# A helical minibinder against DNA gyrase subunit A

The starting design is an 89-residue minibinder that rests its first and third helices against DNA gyrase subunit A from Microbacterium. All structures and binding outcomes described here are computational predictions, and none has been measured.

Target sequence: MTADRKNLLTRREIVAAYVAVLDRLDEFVQICATTQGGRDQVRAAVQDAFGLTEIPSEAVLTMQMHRLSPPERQKVRDELAALDAEIERNGY

Starting design: SEELEELKGQFNNLLYLLEDLRDYIKDYVEEEEEKGESDEKAEELKDIYKKIEDTVEKIREDADDADKVKEEINKLVEFILLLLKIIRR

Co-folded model of the target and the binder:
């Protein structure tokens, strides 16, 4: 296994997490509003609610909200599709 | 009190989210005003964001009253969810 494979799969996990949160933003806001504690507790709650590993859960908390706009949201979906296609081409 | 500290934590989590939304709204509205066009989305964003700002200010003013802060956080969440619906259109 190469660093390129690991990087591609990690990027796919991150982008998939972006799509999941952008699709369920009301749940994300409710976690922020109801989680007791600070940022670390919010991250853990997001990780649990969205079924994420730690790296993607951190990425979601730093995600810029401009990605909700329709053209930016579509770019995120297109990136996920491109990553899935590349992963399939490489047999990962 | 423990309840009030927990509510302050919840408020701070929401403020963190609002920083990114504020930046987006500011940029979007400035771009639309530079075009000289009337944009319904931009007007709706300005209106709801003012309600958000007013609610944030109320929470800070009422910071020692857990019942008021709890009620105001609920309103803040409602306004944030409406804001997100407007952004997504």
């Amino acid at each position: 296994m190469t660093a390129d494979r690991k990087n591609l799969l990690t990027r796919r996990e991150i982008v998939a997490a972006y799509v999941a949160v952008l699709d369920r933003l009301d749940e994300f806001v409710q976690i922020c509003a109801t989680t007791q504690g600070g940022r670390d507790q919010v991250r853990a709650a997001v990780q649990d609610a969205f079924g994420l590993t730690e790296i993607p859960s951190e990425a979601v908390l730093t995600m810029q909200m401009h990605r909700l706009s329709p053209p930016e949201r579509q770019k995120v979906r297109d990136e996920l599709a491109a990553l899935d296609a590349e992963i399939e081409r490489n047999g990962y | 009190s423990e309840e009030l500290e927990e509510l302050k934590g919840q408020f701070n989590n929401l403020l963190y989210l609002l920083e990114d939304l504020r930046d987006y709204i500011k940029d979007y509205v400035e771009e639309e005003e530079e075009k000289g066009e009337s944009d319904e989305k931009a007007e709706e964003l300005k209106d709801i964001y003012k309600k958000i700002e007013d609610t944030v200010e109320k929470i800070r003013e009422d910071a020692d009253d857990a019942d008021k802060v709890k009620e105001e956080i609920n309103k803040l969440v409602e306004f944030i969810l409406l804001l997100l619906k407007i952004i997504r259109r």

On binder helix 1, Glu6, Gln10, Asn13 and Leu14 follow the target from Cys32 to Gly37, where a helix gives way to a loop. Further along, the binder's Leu17 and Leu21 meet target Met65, and its Tyr24 meets target His66. Helix 3 lays Ile80, Leu81, Leu84, Ile87 and Arg88 across a largely nonpolar surface that includes the target's Leu25, Val29 and Leu68.

Each candidate alters the binder and is compared with the baseline, the best design up to that point.

## The nonpolar surface and target Met65

The first candidate, p.Leu84Val on helix 3, leaves predicted binding essentially unchanged. Valine is shorter than leucine and branches closer to the backbone, yet it reaches the same target residues, Leu25 and Leu68. The site appears to tolerate a smaller nonpolar group, and the baseline keeps leucine.

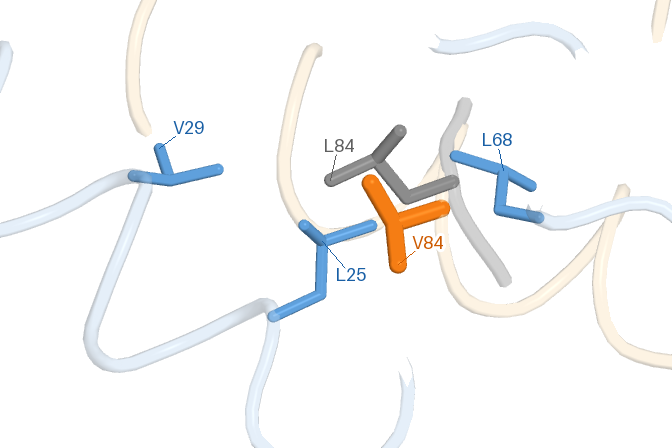
The p.Leu84Val change beside target Leu25, Val29 and Leu68, with the old side chain gray, the new one orange and target residues blue. These views use one predicted model apiece and draw its polar contacts as dashes; only those that persist from model to model count as bonds in the text.

With p.Val77Tyr, also on helix 3, the design is less likely to bind, by the model. Valine only grazes the target's Val29, Gln30 and Ala33, whereas tyrosine lies against them, and binder Asp20 gains a hydrogen bond to the backbone of target Met65. These gains do not explain the loss, though the ring may be awkward to accommodate. Valine stays.

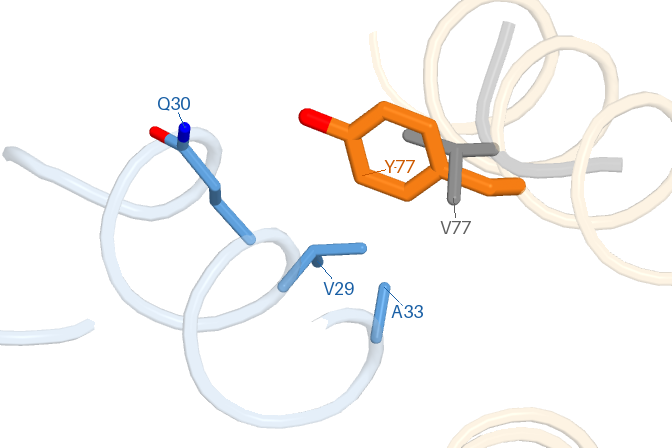
The p.Val77Tyr change with target Val29, Gln30 and Ala33.

On helix 1, p.Asp20Glu reduces predicted binding. Aspartate skims target Met63, Gln64 and Met65, while the longer glutamate settles against Met65. Elsewhere, binder Arg88 gains contact with target Leu25, but binder Leu84 loses target Leu68. The extra reach may shift the helices unfavorably, and the change is dropped.

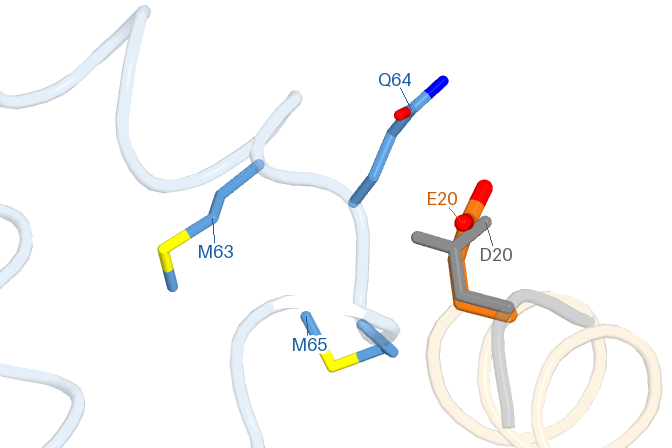
The p.Asp20Glu change near target Met63, Gln64 and Met65.

Predicted binding is also reduced by p.Leu21Met + p.Ile87Phe. On helix 1, methionine preserves leucine's contact with target Met65. On helix 3, phenylalanine keeps target Leu68 but gives up Ser69, and binder Leu84 again loses Leu68. The rigid ring could be crowding its neighbor, although the two effects cannot be separated. Neither change is kept.

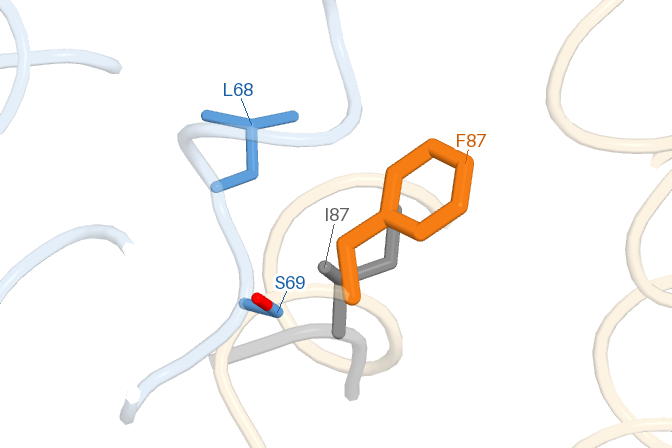
The p.Ile87Phe change beside target Leu68 and Ser69.

The candidate p.Leu84Ile is about as likely to bind as the baseline, by the model. Isoleucine retains the contacts with target Leu25 and Leu68, and binder Arg88 picks up a hydrogen bond to the backbone of target Leu22. As with valine, different branching seems to matter little here, so the starting design remains the baseline.

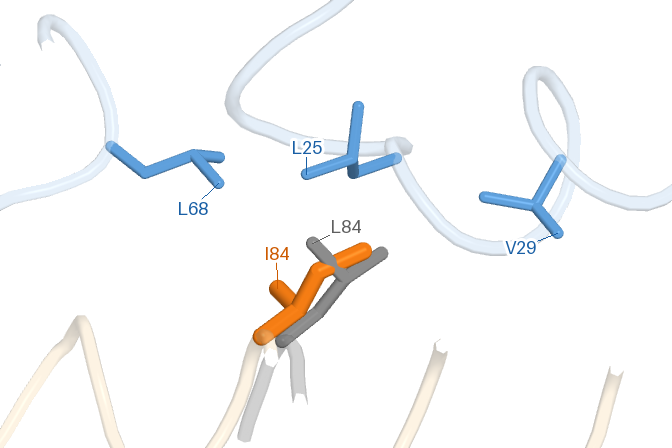
The p.Leu84Ile change among target Leu25, Val29 and Leu68.

## The Thr35 loop and the Arg73 edge

Near the beginning of helix 1, p.Glu6Ser + p.Gln10Glu reduces predicted binding. Glu6 lies against target Gln36 and hydrogen-bonds to it, whereas the short serine hardly reaches it. Glutamate at position 10 keeps glutamine's contacts with target Ala33 and Thr34, but brings negative charge to the end of a helix, where backbone carbonyls tend to disfavor it. Either change could be responsible, and both are discarded.

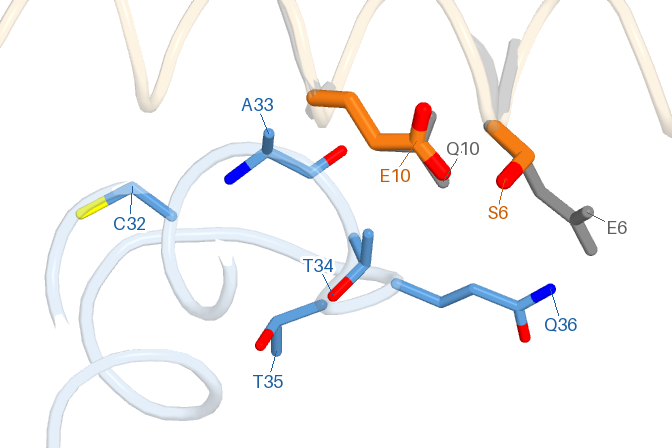
The p.Glu6Ser + p.Gln10Glu changes along target Cys32 to Gln36.

The candidate p.Gln10Asn + p.Ile87Met improves predicted binding. Asparagine holds on to target Ala33 and Thr34 and adds a hydrogen bond to the backbone of Thr35, suggesting that the shorter amide fits this turn well. Methionine at position 87 keeps target Leu68 but loses Ser69. The hydrogen bond is a plausible source of the gain, though it is not tested alone. Both changes enter the baseline.

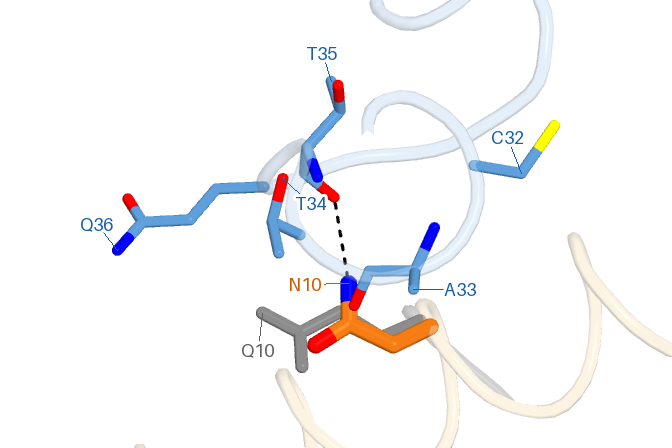
The p.Gln10Asn change beside target Ala33, Thr34 and Thr35.

At the end of helix 3, p.Arg88Met makes the design more likely to bind, by the model. Arginine places its positive charge against the target's Arg73. Neutral methionine still touches Arg73, also reaches target Leu25 and Leu68, and hydrogen-bonds to Arg73 through its backbone. Binder Glu6 regains its hydrogen bond to target Gln36 as well. Relief of repulsion and better nonpolar packing probably both contribute, and Met88 is carried forward.

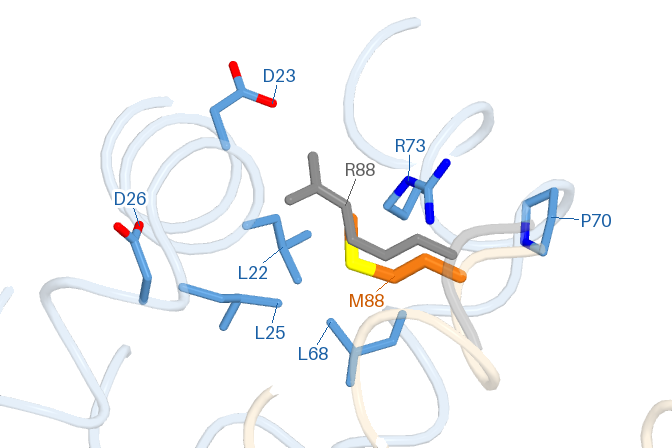
The p.Arg88Met change with target Leu25, Leu68 and Arg73.

Predicted binding is about the same with p.Gly9Gln on helix 1. Glycine scarcely meets target Gly37, while glutamine rests against it and hydrogen-bonds to its backbone. A bond at the interface rim may do little more than replace one to water. Glycine is retained.

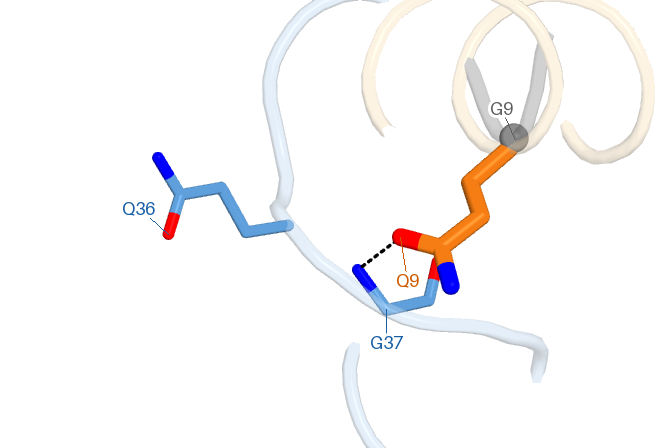
The p.Gly9Gln change near target Gln36 and Gly37.

At the binder's C-terminus, p.Arg89Leu lowers predicted binding. Neither side chain does more than brush target Pro70, but the neighboring binder residue, Met88, loses both its contact with target Leu25 and its backbone hydrogen bond to target Arg73. The cost therefore seems indirect, arising from how the end of helix 3 sits. Arg89 stays.

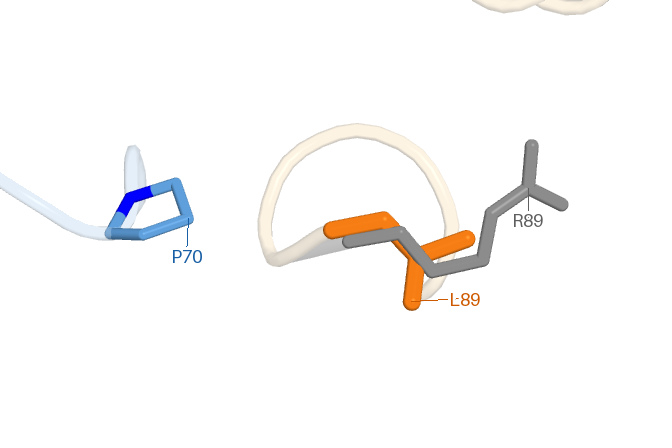
The p.Arg89Leu change beside target Pro70.

By the model, p.Asn10Gln + p.Val56Ile is less likely to bind. Restoring glutamine preserves contact with target Ala33 and Thr34 but removes the hydrogen bond to the Thr35 backbone, even as binder Leu84 regains target Leu68. Position 56, on helix 2, has no persistent target contact with either side chain. This supports asparagine at position 10, although an effect of Ile56 on the binder's fold cannot be excluded. The baseline stands.

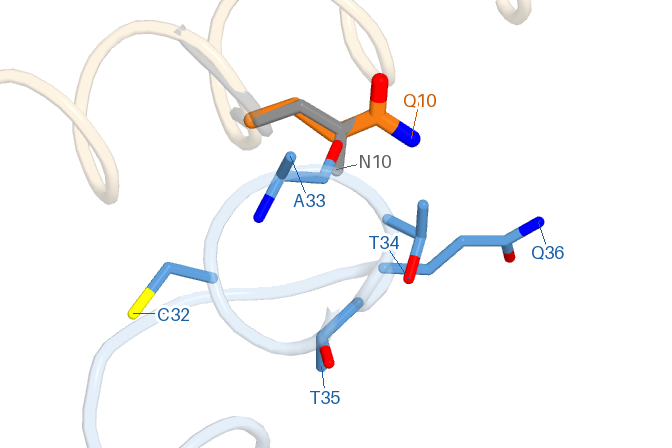
The p.Asn10Gln change along target Cys32 to Gln36.

## The target helix from Leu25 to Ala33 and its flanks

The helix 1 candidate p.Leu14Ser + p.Asp20Ser greatly reduces predicted binding. In the baseline, Leu14 covers target Cys32 and Ala33, while Asp20 lies against target Met65 and hydrogen-bonds to its backbone. The candidate cannot be placed reliably on the target, so its contacts are unknown. Small, polar serines would plausibly weaken both attachment points, but their shares of the loss are unresolved. Neither is adopted.

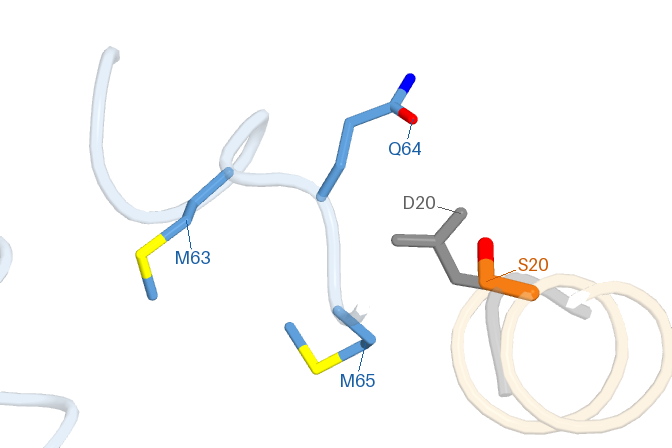
The p.Asp20Ser change near target Met63, Gln64 and Met65, with the candidate laid onto the baseline's pose.

With p.Leu84Met, predicted binding is improved. In the current baseline, Leu84 makes only marginal contact with target Leu25, Val29 and Leu68, and methionine engages them all. Its long, unbranched chain may span a space that leucine, valine and isoleucine fill less well, though the latter two were tried on the starting design. The gain comes despite lost hydrogen bonds from binder Glu6 to target Gln36 and from binder Met88 to target Arg73. Met84 joins the baseline.

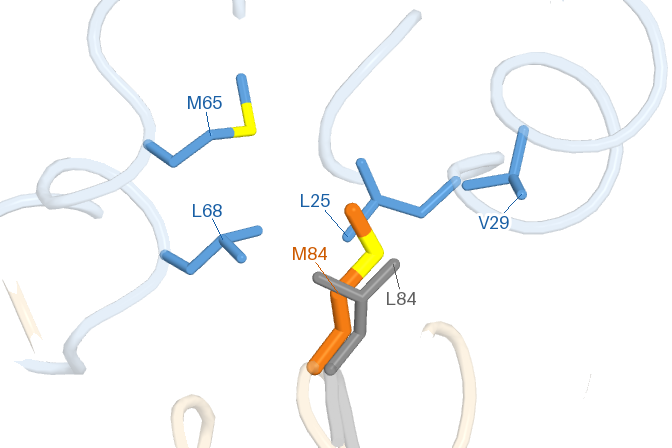
The p.Leu84Met change among target Leu25, Val29, Met65 and Leu68.

Tried on this new baseline, p.Gly9Gln leaves predicted binding effectively unchanged. Glutamine once more turns a glancing approach to target Gly37 into close contact and a backbone hydrogen bond. The repeat suggests that this interaction adds little, and Gly9 remains.

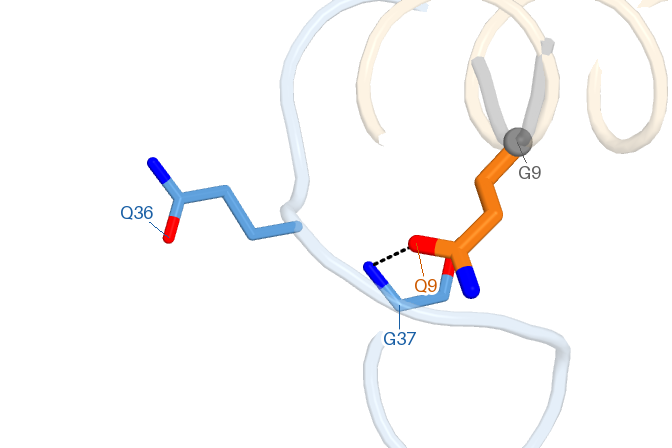
The p.Gly9Gln change beside target Gln36 and Gly37.

Predicted binding falls sharply with p.Asn10Met + p.Leu14Ile. Methionine still touches target Ala33 and Thr34, but cannot replace asparagine's hydrogen bond, which in this baseline goes to the Ala33 backbone. Isoleucine keeps target Ala33 and loses Cys32. Binder Asn13 also loses Cys32, and binder Ile80 loses target Val29. The pair seems to loosen both contacting helices, and both changes are set aside.

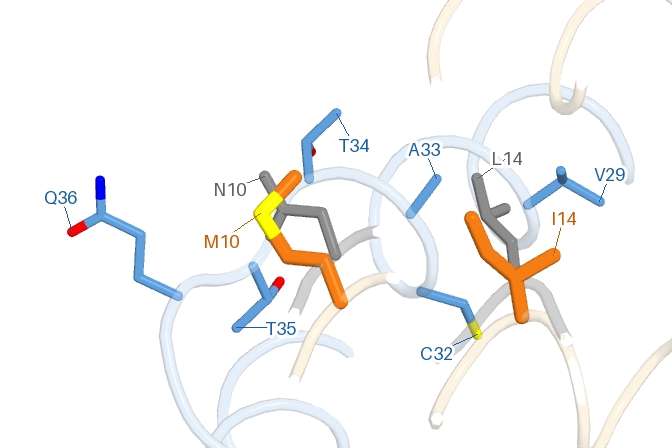
The p.Asn10Met + p.Leu14Ile changes with target Val29 and Cys32 to Gln36.

On its own, p.Leu14Met makes the design less likely to bind, by the model. Methionine meets target Cys32 and Ala33 as leucine does, but binder Asn13 loses its contact with Cys32. Leucine's particular shape may help seat this part of helix 1, which would also fit the results with serine and isoleucine. Leu14 is kept.

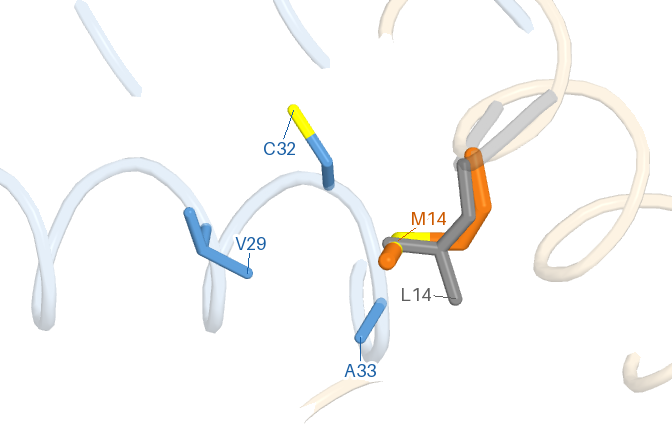
The p.Leu14Met change beside target Val29, Cys32 and Ala33.

The candidate p.Glu6Ile + p.Met87Ile improves predicted binding. Glu6, no longer hydrogen-bonded in this baseline, simply rests against target Gln36, and isoleucine makes that contact without a charge. At position 87, the return to isoleucine keeps target Leu68 and recovers Ser69. Either change may supply the gain, and both are carried forward.

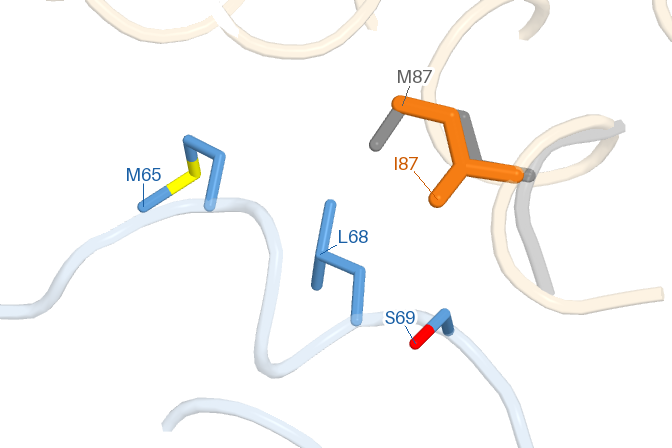
The p.Met87Ile change with target Met65, Leu68 and Ser69.

## The interface as a whole

This last candidate is the best overall. It has a confidently modelled interface and is predicted to be far more likely to bind than the starting design, from which it differs by p.Glu6Ile + p.Gln10Asn + p.Leu84Met + p.Arg88Met.

Final design: SEELEILKGNFNNLLYLLEDLRDYIKDYVEEEEEKGESDEKAEELKDIYKKIEDTVEKIREDADDADKVKEEINKLVEFILLLMKIIMR

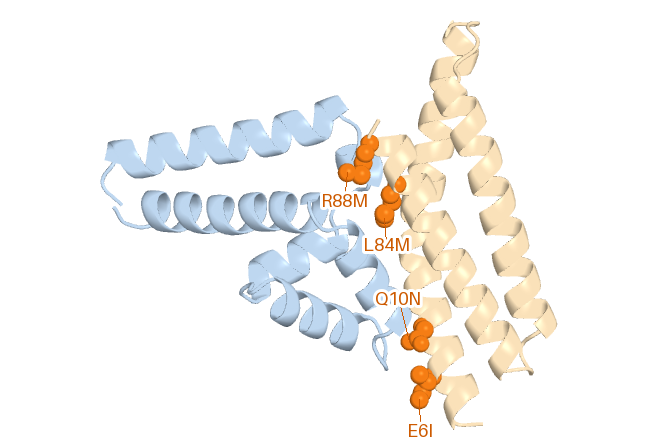
The final complex, with the target pale blue, the binder pale orange and side chains that differ from the start as orange spheres.

On binder helix 3, the predictions favor a continuous nonpolar face. Val77, Ile80 and Leu81 cover target Val29, while flexible methionines at positions 84 and 88 reach target Leu25 and Leu68. These methionines have the clearest support, since each improves predicted binding alone. Isoleucine at position 87 extends the face to target Ser69.

On binder helix 1, the predictions favor short amides, Asn10 and Asn13, that hydrogen-bond to the target backbone around Thr35 and Gly37, together with leucine at position 14 over target Cys32 and Ala33. Position 6 accepts isoleucine against target Gln36. The binder's Leu17, Asp20 and Leu21 surround target Met65, with aspartate preferred to glutamate, and its Tyr24 meets target His66.

The predictions argue against positive charge at binder position 88, beside target Arg73, and against tyrosine at 77, leucine at 89 or replacement of Leu14. Phenylalanine at 87 and serine at 6 or 20 are also suspect, although each appears only in a pair. Added contact is not enough in itself: the favored side chains fit their patch of the target while leaving the neighboring packing largely intact.